Interviewer: A glutamate on a helix of RepB, a protein from Lactobacillales, sits among hydrophobic residues and faces a lysine of our nanobody. Both chains are numbered sequentially, without an antibody scheme.

The target is: MENENRTDWTLPRKNLNPKTKQPYKRGRNWWIVVYPESLPENWKEIISTEPVAISPLHDKDVNADGTKKKPHYHIVFNYKGNKSFEQMDEMARVLRAPIPERVLLQSFK

The starting nanobody is: QLQLVESGGGLVQAGGSMRLSCAASRNNGNFPVGWHRQAPGKQRELVAKILYDLTSYADSVKGRFTISRDNTKNTVYLQMNSLKVEDTAVYYCAATPFSTNEEYWGQGTQVTVSS

Predicted complex (target, then binder):
Amino acid sequence: MENENRTDWTLPRKNLNPKTKQPYKRGRNWWIVVYPESLPENWKEIISTEPVAISPLHDKDVNADGTKKKPHYHIVFNYKGNKSFEQMDEMARVLRAPIPERVLLQSFK
Amino acid sequence: QLQLVESGGGLVQAGGSMRLSCAASRNNGNFPVGWHRQAPGKQRELVAKILYDLTSYADSVKGRFTISRDNTKNTVYLQMNSLKVEDTAVYYCAATPFSTNEEYWGQGTQVTVSS
């Protein structure tokens, strides 16, 4: 399928956890990494109606090969009801972000 | 608590155009709104969806239908051009705010395309 430079968000992104190689299950807690350079101008308004916690800007992180990671925020979404990967991917696409991930409350990734 | 009311349906000749409206009882700018349709004997299908500046369309309507939003009127539109007999269906407006698992549906409006 050709990319037409359209803001089309119904094309499914693959539901695949890169570490476990399995789909993310439904759950109440999700996180999305966002990059300031890619965020829509009104991103704070977009998430203002959502149950979120936003990290400080991470601008000093490095990859395993020693190269510097791009500056980013983590947005954690804490819903009362379960959300599917597909539902959270709609929000991630609105935020121009990579696929969402499940949060394990005691995760030491 | 959210009410959605569709309007604009009716009878139209193939090749013609029609605009459907979905009026919301309150501000609908911060959640997705979609148009669905159900033809006789078929399952309901998503036709078009809008959220902020993002839009999407079913392959069967791309290039012919346009979804848009007027936030000053709390209204989402579906402009349907180059209509085909296959577009005959009841068209429903639906919304599913992110903060809830609740789906809100309008009553539907009939679109009939005659040859």

How do they meet?

Designer: Every structure and binding effect here is computed, not measured. That glutamate, target E90, forms a salt bridge with binder K49. The nanobody's CDR2 loop lies against target V94 and its neighbours, while CDR3 reaches target M91 and K83.

Interviewer: The first trial is N30→Q in CDR1, where the asparagine only grazes target T49. What happens?

Designer: It ranks higher than the start and becomes the working design. Q30 hydrogen-bonds to T49, probably helped by its longer reach, while binder S56 loses contact with target T10.

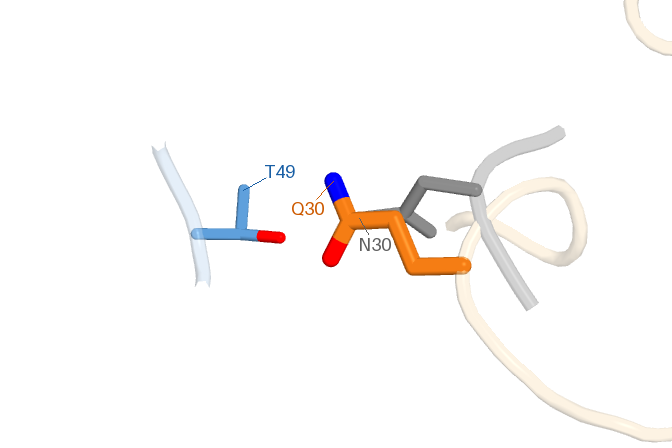
N30→Q beside target T49, with the old side chain gray, the new one orange and target residues blue. The close-ups each come from a single predicted structure, whose polar contacts are dashed; the text follows the consensus of the predictions, so the two can differ.

Interviewer: In CDR3, N101 rests against target G81 and hydrogen-bonds to K83 and the backbone of N82. What about N101→L?

Designer: It scores far below the working design, so N101 stays. No reliable binding arrangement is predicted. Leucine is similar in size but nonpolar, which may suit this polar target loop poorly.

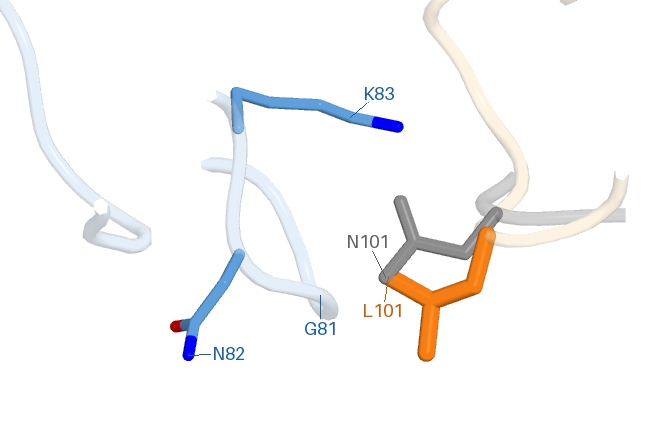
N101→L with target G81, N82 and K83.

Interviewer: Next come K49→R and F98→V together. The CDR2 lysine pairs with target E90; the CDR3 phenylalanine lies against target Y79, Q87 and M91, with a backbone hydrogen bond to K83.

Designer: The pair ranks worse and is dropped. Arginine keeps the salt bridge and valine the backbone bond, but the ring's packing disappears. That loss is a plausible cause, though neither substitution is tested alone.

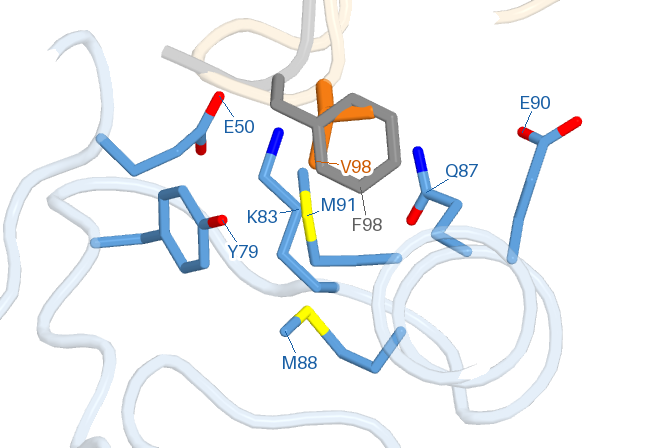
F98→V with target residues including Y79, K83, Q87 and M91.

Interviewer: How does N101→F fare, replacing the asparagine that meets target G81, N82 and K83?

Designer: It ranks far lower and is set aside. The nanobody cannot be placed with confidence. A rigid, nonpolar ring may be hard to accommodate against that loop.

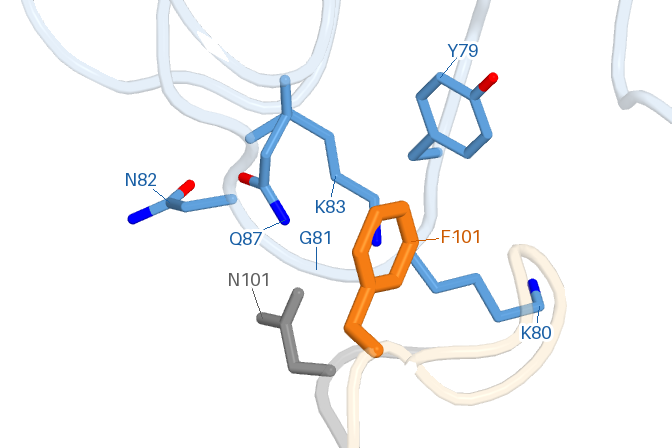
N101→F laid onto the earlier design's pose, near target Y79 through K83 and Q87.

Interviewer: Another trial combines Y52→L with N101→Y. In CDR2, Y52 contacts target I46 and V94, while N101 has those same loop contacts.

Designer: This ranks far worse, and neither is kept. There is no dependable pose to inspect. Tyrosine at 101 may share phenylalanine's difficulty, but losing the ring at 52 could also contribute.

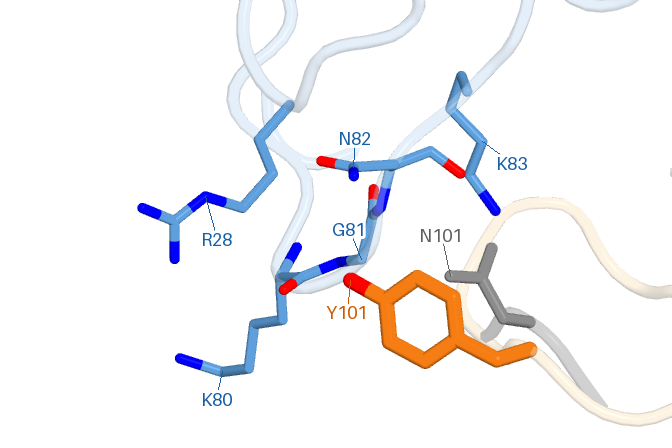
N101→Y laid onto the earlier design's pose, near target R28 and K80 through K83.

Interviewer: And N101→H, in place of the amide bonded to target N82 and K83?

Designer: It scores far below the working design, which keeps its asparagine. The placement is again uncertain. Histidine can hydrogen-bond, so polarity alone seems insufficient, and shape probably matters too.

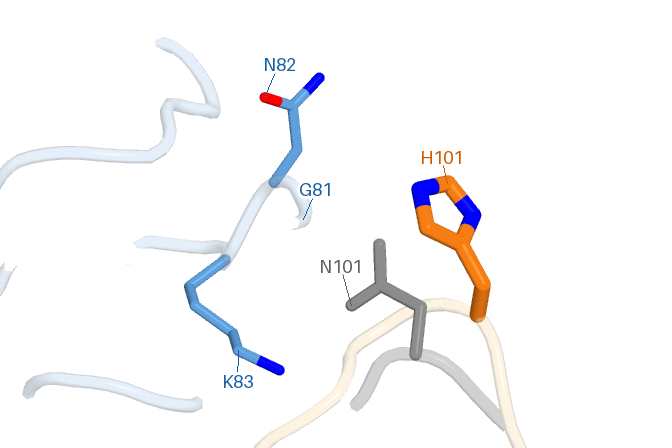
N101→H laid onto the earlier design's pose, with target G81, N82 and K83.

Interviewer: S99 in CDR3 just brushes target Y79. What does S99→L do?

Designer: It ranks lower, so serine remains. Without a trustworthy pose, contacts cannot explain the result. Leucine might crowd the interface or alter the shape of CDR3.

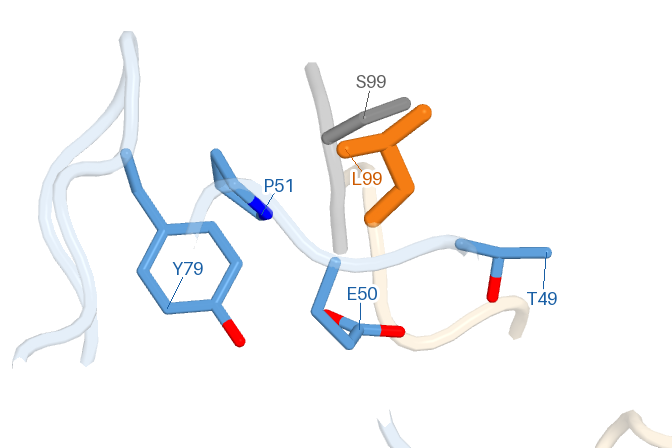
S99→L with target T49, E50, P51 and Y79.

Interviewer: Then F98→I, exchanging the ring that sits against target Y79, Q87 and M91?

Designer: The variant ranks worse, and F98 stays. No clear pose emerges. Together with the valine variant, this suggests that smaller, branched side chains cannot cover this patch as a broad aromatic ring does.

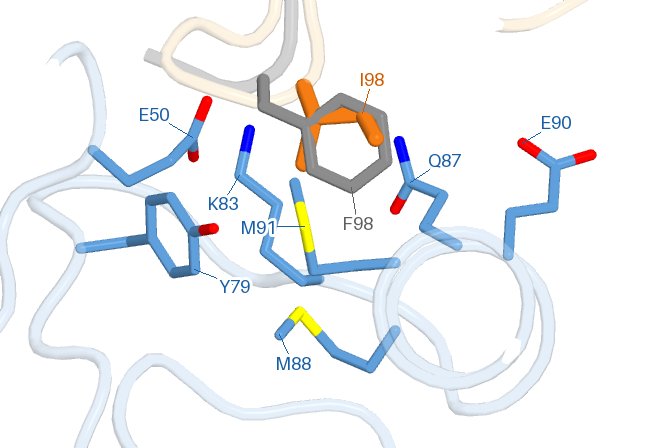
F98→I with target residues including Y79, Q87, M88 and M91.

Interviewer: In CDR2, L54→V comes with S56→T. L54 lies against target R93 and V94, and S56 has no consistent partner.

Designer: Together they score above the working design, and both are carried forward. V54 keeps the leucine's contacts, while T56 meets target P12 and hydrogen-bonds to R93. Binder T55 gains a backbone hydrogen bond to R93, although N101 loses its bond to target K83. CDR2 may sit more snugly, but the credit cannot be divided between the substitutions.

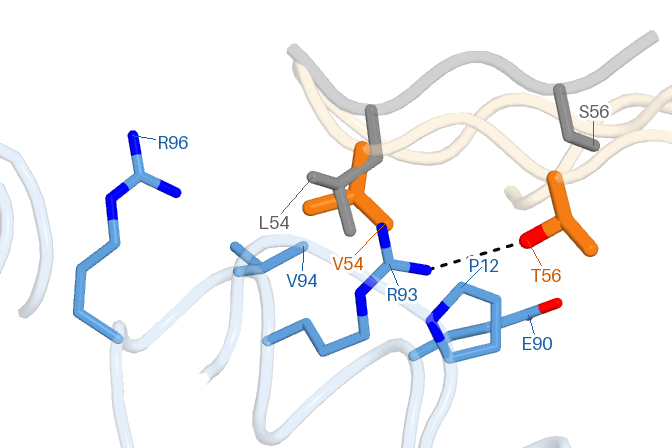
L54→V and S56→T with target residues including P12, R93 and V94.

Interviewer: What about T55→P, at the CDR2 residue whose backbone now bonds to target R93?

Designer: It ranks lower and is not kept. Proline touches target T10, and binder Y52 gains a hydrogen bond to the backbone of target I46, but positions 55 and 56 both lose their bonds to R93. Proline restricts the backbone and lacks an amide hydrogen, either of which could disturb that arrangement.

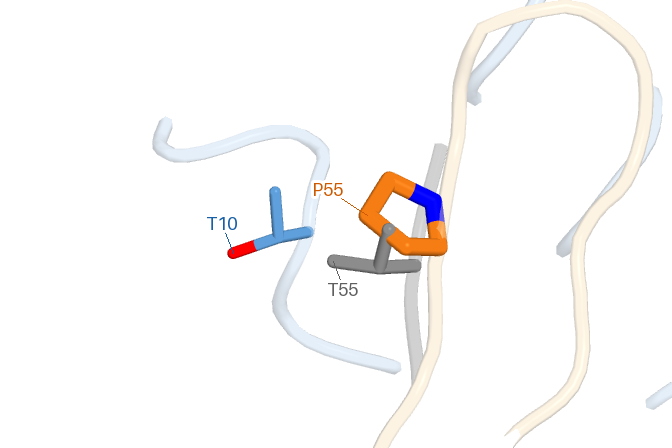
T55→P beside target T10.

Interviewer: L51 in CDR2 rests against target E90 and V94. How does L51→N compare?

Designer: It scores below the working design, so leucine stays. Asparagine keeps both contacts and adds a hydrogen bond to E90, and binder N101 regains its bond to target K83. However, binder T55 and T56 lose theirs to target R93. The new bonds may not repay that loss and the cost of putting a polar group against V94.

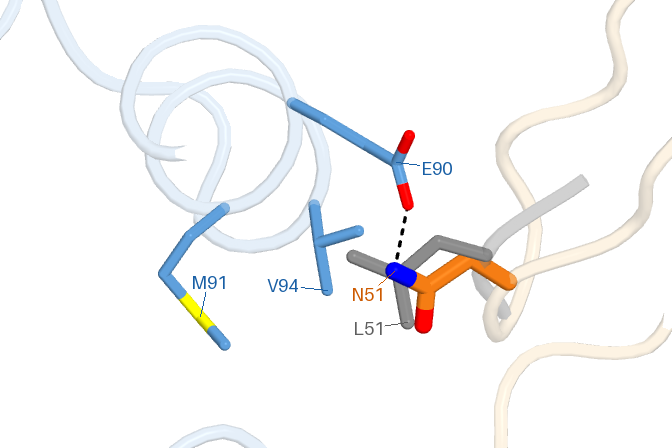
L51→N with target E90, M91 and V94.

Interviewer: Now take Y52→S with D53→T in CDR2. The tyrosine covers target I46 and V94, and the aspartate forms a salt bridge with target R96.

Designer: That combination ranks far worse and is discarded. The prediction offers no reliable placement. Removing hydrophobic cover and a charge pair at once probably leaves CDR2 with too little to hold it.

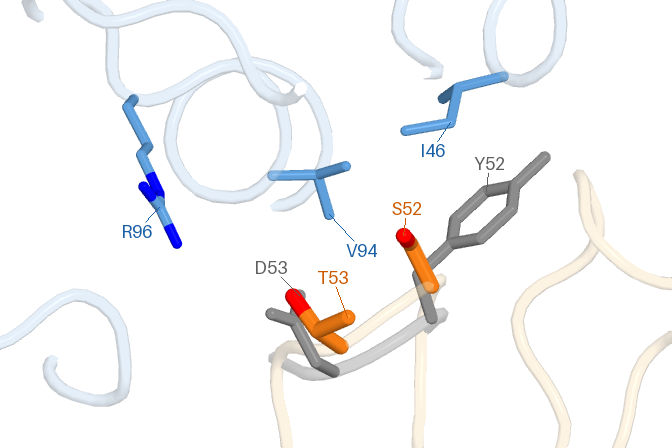
Y52→S and D53→T with target I46, V94 and R96.

Interviewer: And D53→T alone, replacing the partner of target R96?

Designer: It ranks worse, though less severely than the pair, and D53 is retained. Threonine finds no lasting contact, and the bonds from binder T55 and T56 to target R93 disappear. The salt bridge may help position this whole stretch. The comparison also suggests that Y52→S adds its own penalty in the pair.

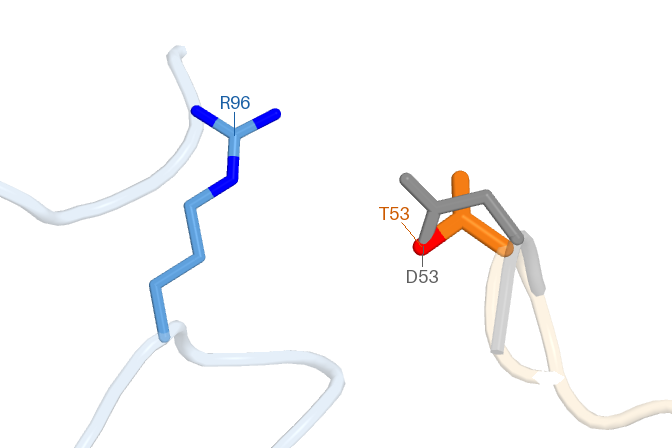
D53→T beside target R96.

Interviewer: In CDR1, P32 makes only glancing contact with target E90. What follows from P32→T?

Designer: It ranks higher and joins the working design. Threonine also only skims E90, so the local contact does not explain the gain. Elsewhere, binder F98 picks up target E50 and N101 bonds to target K83 and the N82 backbone, while T56 loses its bond to target R93. Replacing proline may let the neighbouring loops settle differently.

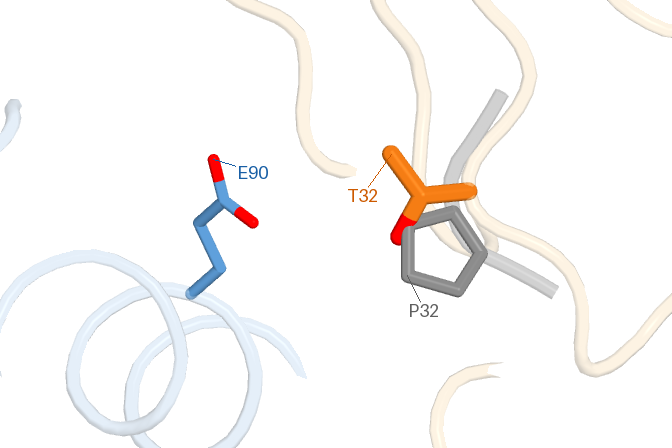
P32→T beside target E90.

Interviewer: With N101 bonded to target N82 and K83 again, what does N101→Q do?

Designer: It ranks about level with the working design, which keeps N101. Glutamine makes neither hydrogen bond and scarcely reaches N82, so those bonds appear dispensable in this background. Set beside leucine and the rings, it suggests that the position favors a polar, unringed side chain more than any particular bond.

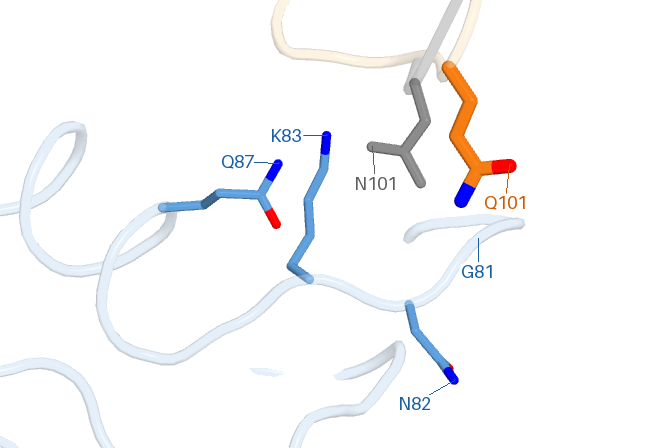
N101→Q with target G81, N82, K83 and Q87.

Interviewer: What about Q30→N with P97→L? By now Q30 in CDR1 only grazes target T49, and P97 in CDR3 has no regular target contact.

Designer: The pair ranks better, and both are adopted. The restored N30 still just brushes T49, and L97 has no consistent partner. Binder T32 gains a hydrogen bond to target E90, while F98 loses contact with target E50. An indirect change in loop shape is plausible, but neither substitution is isolated here.

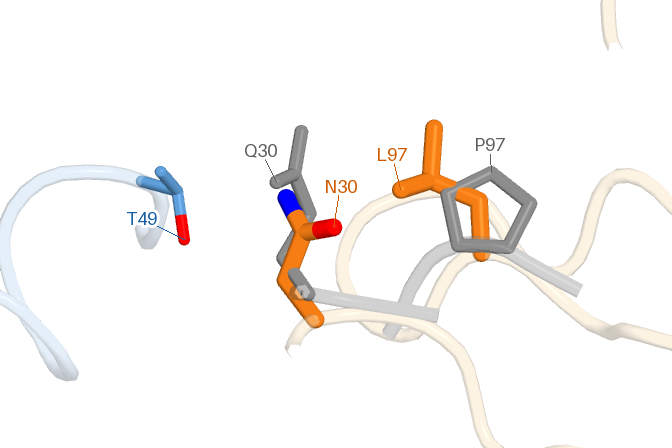
Q30→N and P97→L, with target T49.

Interviewer: Which design comes out best overall?

Designer: This one, which ranks far higher than the start and has a confidently predicted interface. It carries P32→T, L54→V, S56→T and P97→L, with position 30 back at asparagine.

Its sequence is: QLQLVESGGGLVQAGGSMRLSCAASRNNGNFTVGWHRQAPGKQRELVAKILYDVTTYADSVKGRFTISRDNTKNTVYLQMNSLKVEDTAVYYCAATLFSTNEEYWGQGTQVTVSS

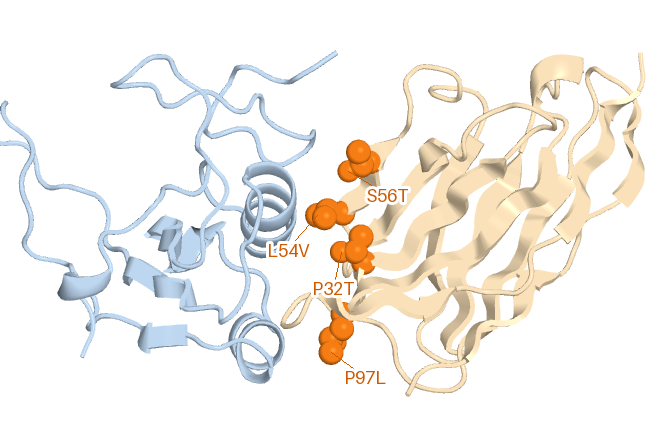
The final complex, with the target pale blue, the binder pale orange and side chains that differ from the start as orange spheres.

Interviewer: So what does this target want from a binder?

Designer: The predictions favor hydrophobic cover for its helices, bordered by matching charges. In CDR2, that means leucine at 51 against target E90 and V94, tyrosine at 52 over target I46 and V94, a positive side chain at 49 for E90, and a negative one at 53 for target R96. Binder V54 and T56 are favored as a pair, against target R93, V94 and P12, with the backbone of T55 bonding to R93.

In CDR3, they favor an aromatic ring at 98 against target Y79, Q87, M88 and M91, and an amide at 101 beside target N82 and K83. In CDR1, threonine at 32 can hydrogen-bond to target E90.

They argue against leucine or rings at 101, smaller branched residues at 98, leucine at 99, proline at 55, asparagine at 51, and removing the ring at 52 or the charge at 53.